Biochemist: What surface of the target does the binder cover?

Structural biologist: It covers an exposed strand and the following loop near the C-terminus of an AsnC family transcriptional regulator from Paracoccus jeotgali. The binder's second strand pairs with that strand, and its third helix lies alongside. Every structure and binding effect we discuss is computed, not measured.

Biochemist: The target sequence is: MPDATDRRILRQYLADPDQPMTELAERAGVTQATLWRRLDKMRQSGVIRGQTVQIDWRRMGYEVEVSLRFTLDKSSPRAFDDFTEAAREVPEVIEIQTFLGSVDFRLSVIARDMAHWQQIYRSRILTLPHVETSDALMLVTTVKHSDALPL

The starting binder, our first reference, is: GPRYRLEIIIDEDNVDAATDPGRIAYLQERVRSPRYANVDLYLALSLFEPEVIALAKRLGRQLVEAVNQ

Here is the predicted structure of the unmutated complex.
Amino acid sequence: MPDATDRRILRQYLADPDQPMTELAERAGVTQATLWRRLDKMRQSGVIRGQTVQIDWRRMGYEVEVSLRFTLDKSSPRAFDDFTEAAREVPEVIEIQTFLGSVDFRLSVIARDMAHWQQIYRSRILTLPHVETSDALMLVTTVKHSDALPL
Amino acid sequence: GPRYRLEIIIDEDNVDAATDPGRIAYLQERVRSPRYANVDLYLALSLFEPEVIALAKRLGRQLVEAVNQ
């Protein structure tokens, strides 16, 4: 279980993951030796699961992003697994979420332009299995991105 | 505390209001509110007509400008 020292380390790490370890140690109030040992333990235990890269797909030429929401026909016990397996095969699907509510799945899909979106929709999205209803929202603008930390 | 995701959605019921200067000014004031300090805020649309997309892009720029003021 992470202790107060581990939480201080995580707070500073999340604030700037690219900072030098010397600065992280100083800001967390620990020695570098302590910092390395604590981080290593947190990685081995799975508290730190890893790092990910956030890509601005628009700057990569993907001018269209669509959020798709689905409800599935659940008469098959395989419905969720079949849908997930099929959705994972669509290269332009960059996020898959599942919910415990009126929506079963949400997908984020990127496309170069509207024509490419329509091609993906017809060839890959409409063929997803077990879909009962679907709804699509085009994400036009990120108006605000919060830098607030939860720790 | 948690981070929140909020979407302003342009749909068939509100598309005309999205061109109204008073409604735009109201949205600009709302997005600047301290109540949204910990919010990831997006503008989205459910109508994929070119005219609606163009409208949404214009509104999106106006909202971004408001946040940056």

Could Tyr42 to Phe with Ala56 to Ile give the binder a tighter hold?

Structural biologist: No, a far looser hold is predicted. In the reference, binder Tyr42 rests on target Thr142 and Ala56 on target Val140, but this candidate has no reliable pose. Isoleucine may crowd the interface, or the lost hydroxyl may matter.

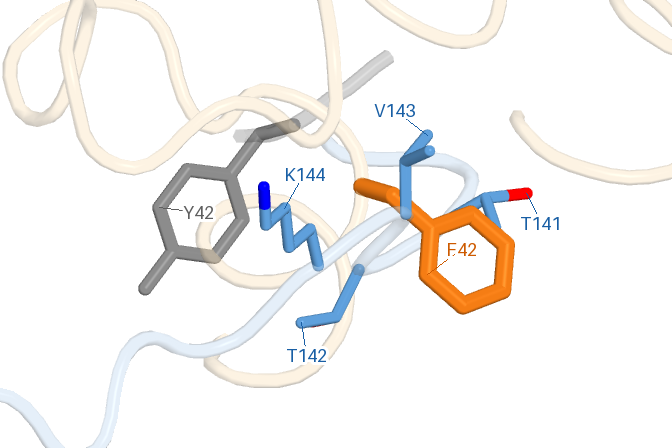
Tyr42 to Phe, overlaid on the reference pose near target Thr141 to Lys144, with old side chains gray, new ones orange and target residues blue. Dashes in these pictures mark polar contacts in a single prediction; the text follows the consensus of the predictions, so the two can differ.

Biochemist: Would dropping the candidate with Gly1 to Met and Leu43 to Met mean missing a better binder?

Structural biologist: No, predicted binding declines sharply. Gly1 only grazes target Pro150, whereas Leu43 makes backbone hydrogen bonds with target Val140 and Thr141. Methionine could make those too, so they don't explain why the pose becomes uncertain.

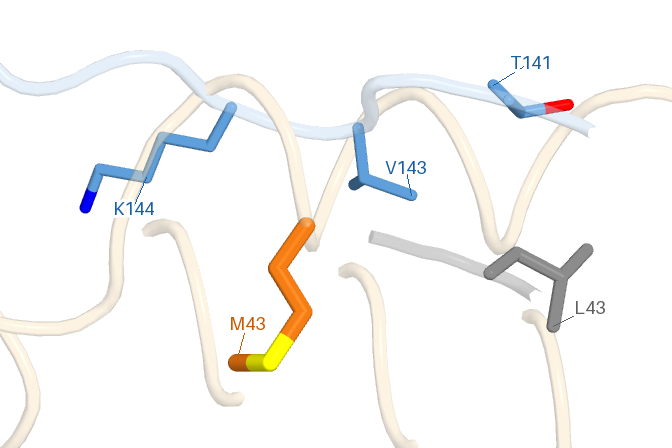
Leu43 to Met, overlaid on the reference pose near target Thr141, Val143 and Lys144.

Biochemist: Is Arg3 to Lys with Leu41 to Phe predicted to strengthen or weaken binding?

Structural biologist: Neither; it stays about the same. Lys3 loses arginine's hydrogen bond to target His145 but keeps the one to the Ser146 backbone. Phe41 preserves leucine's strand pairing and packing with target Val143 and Lys144.

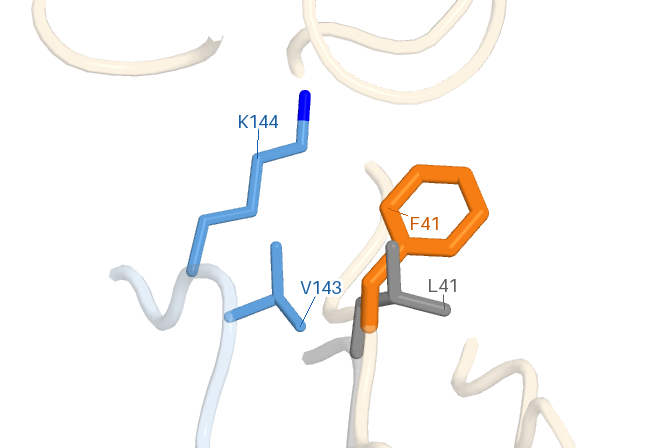
Leu41 to Phe beside target Val143 and Lys144.

Biochemist: How would you describe the impact of Leu63 to Met?

Structural biologist: Negative, by prediction. Leu63, in the third helix, sits against target Val143. With methionine no dependable pose emerges, perhaps because the longer chain fits poorly.

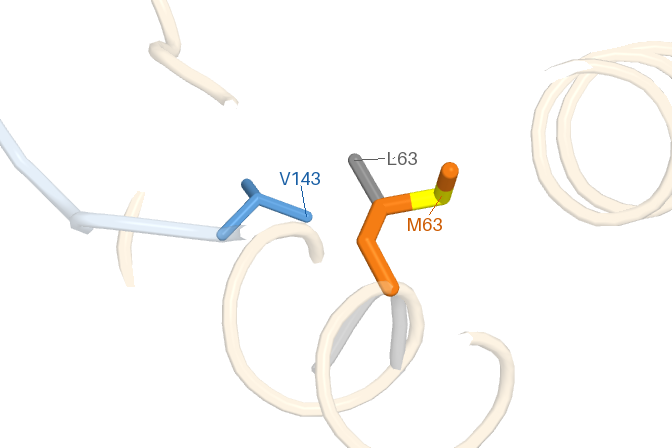
Leu63 to Met, overlaid on the reference pose near target Val143.

Biochemist: Does Leu63 to Thr leave the target bound more firmly than the reference does?

Structural biologist: No, about as firmly in the prediction. The shorter threonine gives up steady contact with target Val143, and binder Leu45 loses its packing, but binder Glu7 gains a hydrogen bond to target Ser67, among other new contacts. Leucine's contact at 63 seems dispensable.

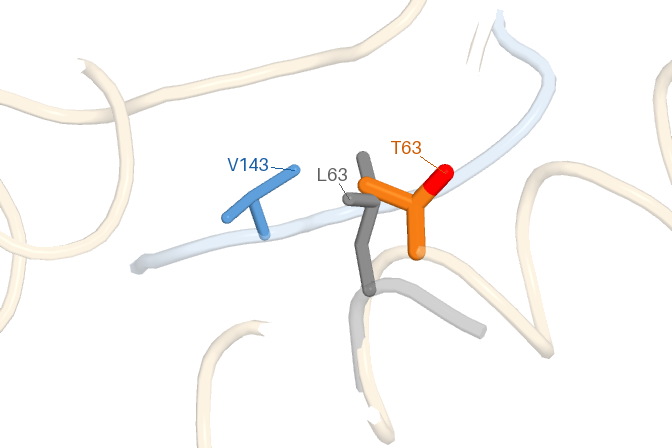
Leu63 to Thr beside target Val143.

Biochemist: Briefly, how does Asp40 to Asn with Val67 to Pro change binding?

Structural biologist: It severely erodes predicted binding. Asp40 hydrogen-bonds to target His145 and the Ser146 backbone, while Val67 brushes target Val143 and Lys144. The candidate has no credible pose. Proline may disrupt the third helix, though removing aspartate's charge could also contribute.

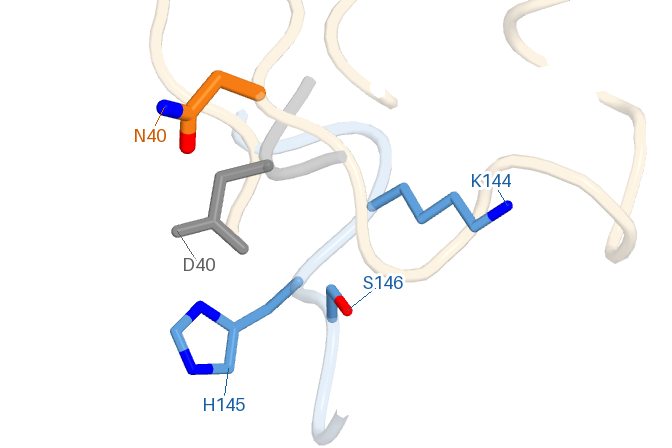
Asp40 to Asn, overlaid on the reference pose near target Lys144, His145 and Ser146.

Biochemist: Could Val31 to Trp with Leu45 to Tyr tighten the hold?

Structural biologist: No, the modelled hold is far looser. Val31, in the second helix, lightly touches target Val143 and Lys144. Leu45 pairs with the backbone of target Met138 and nestles against Met138 and Val140. Either bulky ring might overfill its space, leaving no convincing pose.

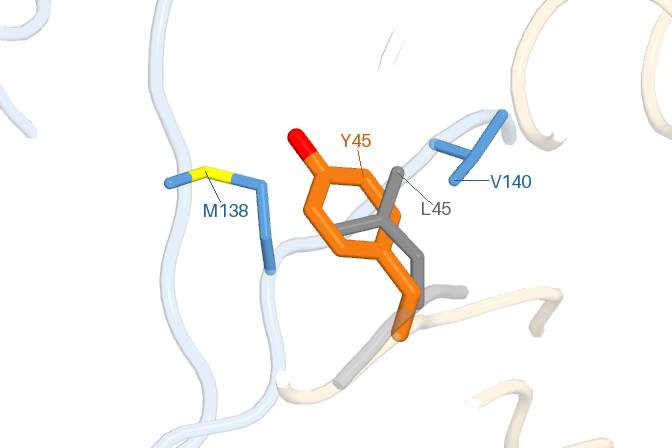
Leu45 to Tyr beside target Met138 and Val140.

Biochemist: Would skipping Leu41 to Ile with Leu45 to Phe cost us a better binder?

Structural biologist: No, expected binding falls steeply. Both leucines pair with the target strand, and the candidate cannot be placed reliably. A ring at 45 is again suspect, but isoleucine's branching near the backbone could also disturb packing on target Val143.

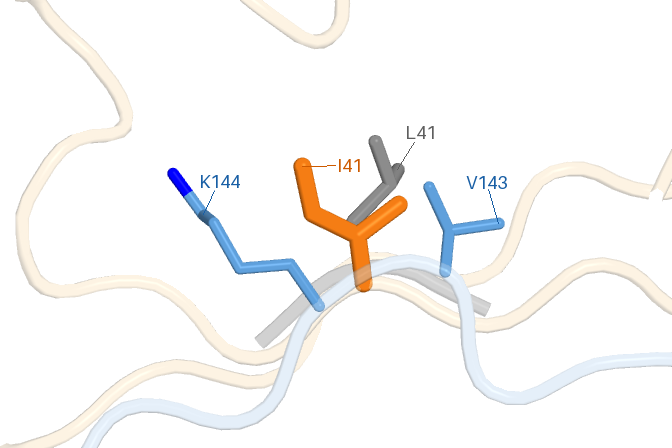
Leu41 to Ile beside target Val143 and Lys144.

Biochemist: Should Lys57 to Leu with Val64 to Ile strengthen or weaken binding?

Structural biologist: It is predicted to weaken it greatly. In the third helix, Lys57 leans on target Val140 and Val64 skims target Thr141 to Val143. Hydrophobic replacements sound reasonable there, so the contacts don't explain the loss of a defined pose.

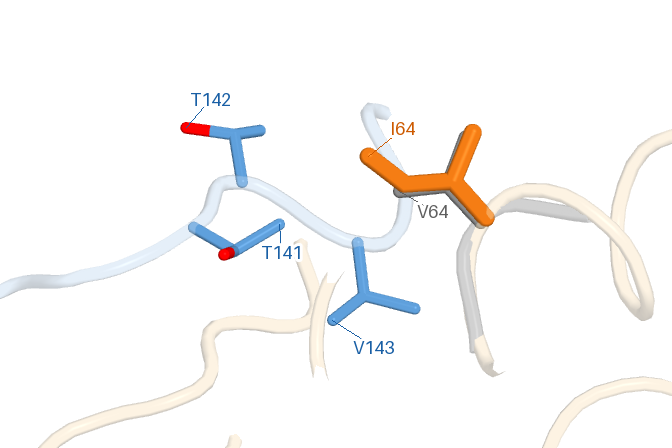
Val64 to Ile, overlaid on the reference pose near target Thr141, Thr142 and Val143.

Biochemist: What is the impact of Ala44 to Gly with Phe48 to Trp?

Structural biologist: Negligible, as computed. Glycine, like alanine, hardly touches the target strand. Phe48, in a loop, occupies a hydrophobic patch of target Val66, Met114, Trp117 and Ala136 to Met138. Tryptophan contacts the same residues, so either ring seems to fit.

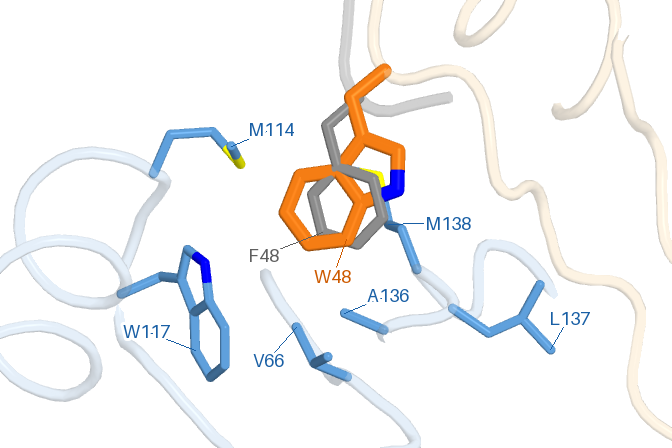
Phe48 to Trp among target Val66, Met114, Trp117 and Ala136 to Met138.

Biochemist: I'm curious whether Arg5 to Glu with Val39 to Thr binds the target more firmly.

Structural biologist: Yes, more firmly by prediction, making this the new reference. Arg5, in the first strand, sits near target Arg106, positive against positive. Glu5 makes no steady contact here but removes that likely repulsion. Thr39, like valine, touches the target only lightly. Charge relief is plausible, although neither change is isolated.

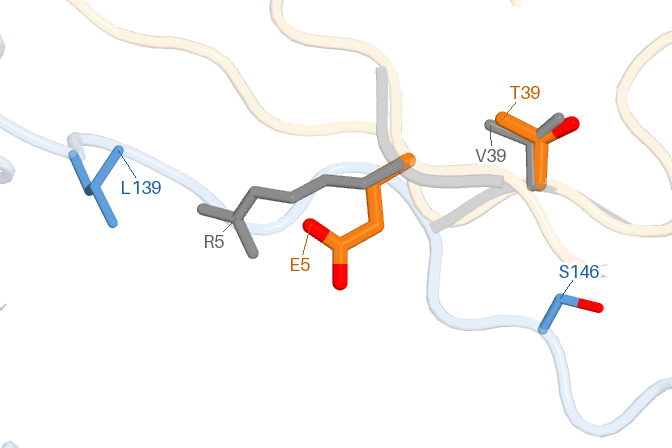
Val39 to Thr and Arg5 to Glu, with target Leu139 and Ser146.

Biochemist: What does Leu41 to Asn with Phe48 to Met do?

Structural biologist: It drastically erodes modelled binding, leaving no trustworthy pose. Polar asparagine replaces a leucine lying on target Val143 and Lys144, and flexible methionine replaces the ring in the hydrophobic patch. Either could cost important packing.

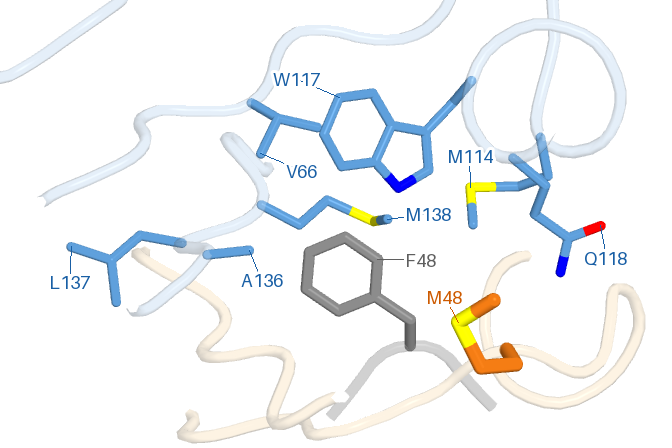
Phe48 to Met among target Val66, Met114, Trp117, Gln118 and Ala136 to Met138.

Biochemist: Could Asp40 to Arg with Phe48 to Trp give a tighter hold?

Structural biologist: No, a looser one is expected. Arg40 still hydrogen-bonds to target His145 but loses aspartate's bond to the Ser146 backbone. Trp48 keeps the patch contacts and was tolerated in an earlier pairing, so I suspect the arginine.

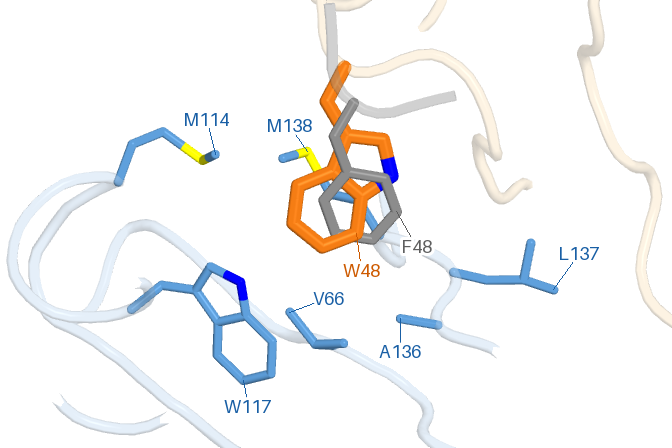
Phe48 to Trp beside target Val66, Met114, Trp117 and Ala136 to Met138.

Biochemist: Would leaving out Ser46 to Gly mean missing a better binder?

Structural biologist: No, predicted binding declines. Either residue in this loop just grazes target Ala136 and Leu137. However, binder Leu45 loses its packing on target Met138, and Lys57 on target Val140, though Leu43 picks up Val140. Glycine may make the loop too flexible.

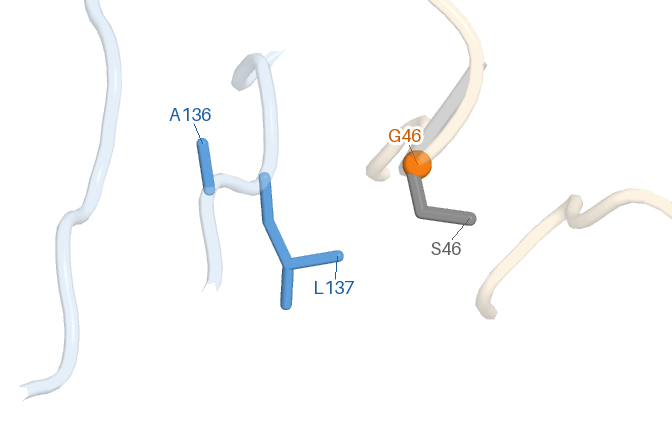
Ser46 to Gly beside target Ala136 and Leu137.

Biochemist: Is Ala44 to Phe predicted to strengthen or weaken binding?

Structural biologist: To strengthen it, and it joins the reference. Alanine, in the pairing strand, rests only on target Leu139, while phenylalanine spreads across target Ser67, Leu137, Met138 and Leu139. Covering this largely hydrophobic surface probably helps. Binder Glu7 also gains a salt bridge with target Arg106, though Leu45 stops packing against target Met138.

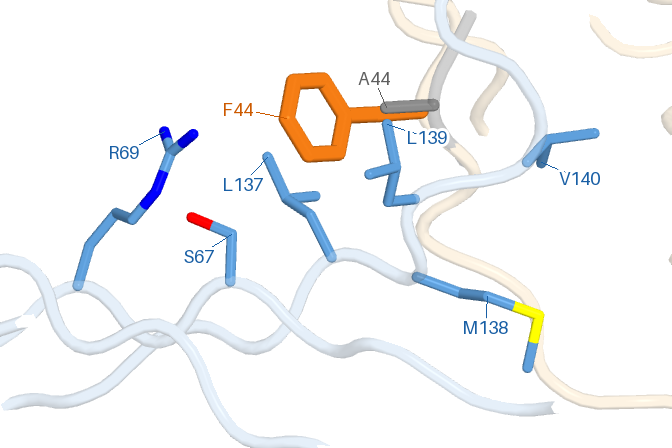
Ala44 to Phe beside target Ser67, Arg69 and Leu137 to Val140.

Biochemist: How would you rate the impact of Thr39 to Gln?

Structural biologist: Strongly negative in the prediction, with no secure pose. Thr39 merely brushes target Lys144, so contacts offer little explanation. Valine and threonine both branch near the backbone, which favors strands; glutamine may support the pairing strand less well.

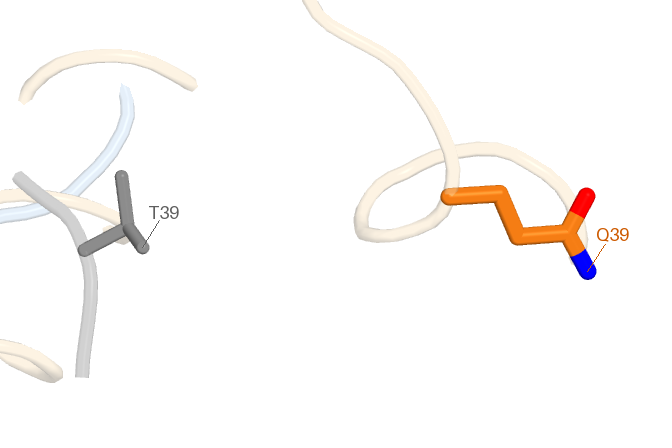
Thr39 to Gln, overlaid on the reference pose, with no target residue close enough to draw.

Biochemist: Does Tyr4 to Arg with Leu45 to Thr leave the target more firmly bound?

Structural biologist: Yes, predicted binding is firmer, and both changes carry forward. Position 4, in the first strand, has no steady target contact either way. Thr45 keeps leucine's backbone bond to target Met138 and its packing on Val140. Threonine's preference for strands may help, but the contacts explain neither the gain nor which change supplies it.

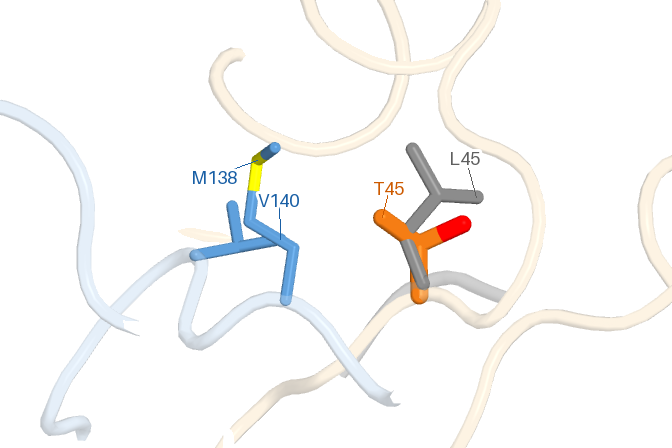
Leu45 to Thr beside target Met138 and Val140.

Biochemist: Which design is best overall?

Structural biologist: That last candidate, carrying Arg4, Glu5, Thr39, Phe44 and Thr45. It is predicted to bind far better than the start, with a confidently modelled interface.

Its sequence is: GPRRELEIIIDEDNVDAATDPGRIAYLQERVRSPRYANTDLYLFTSLFEPEVIALAKRLGRQLVEAVNQ

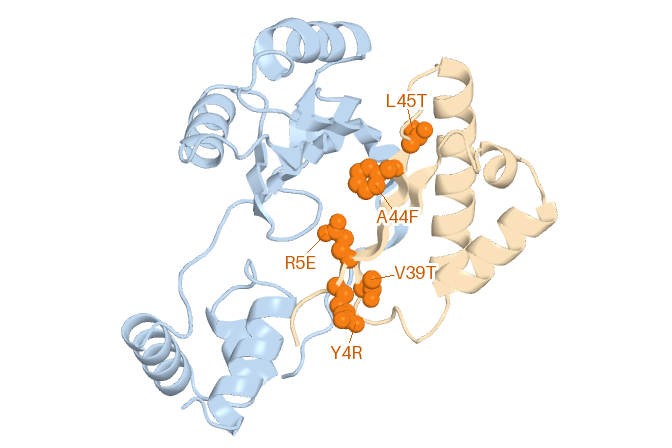
The final complex, target pale blue and binder pale orange, with side chains that differ from the start as orange spheres.

Biochemist: So what does this target want from a binder?

Structural biologist: The predictions favor a strand whose positions 41, 43 and 45 pair with the backbone of target Met138 to Lys144. They favor a hydrophobic side chain at 41, phenylalanine at 44 over target Leu137 and Leu139, a compact residue at 45, and an aromatic ring at 48 against target Met114 and Trp117. Aspartate at 40 suits the target's Ser146 backbone, while the third helix covers target Val140 and Val143. Acidic residues suit the nearby arginines: in the final model, binder Glu5 and Glu7 form salt bridges with target Arg106, and Glu7 also reaches target Arg69.

The predictions argue against glutamine at 39, glycine at 46 and methionine at 63. Paired changes suggest, less certainly, avoiding positive charge at 5 or 40, rings at 45, and proline in the third helix.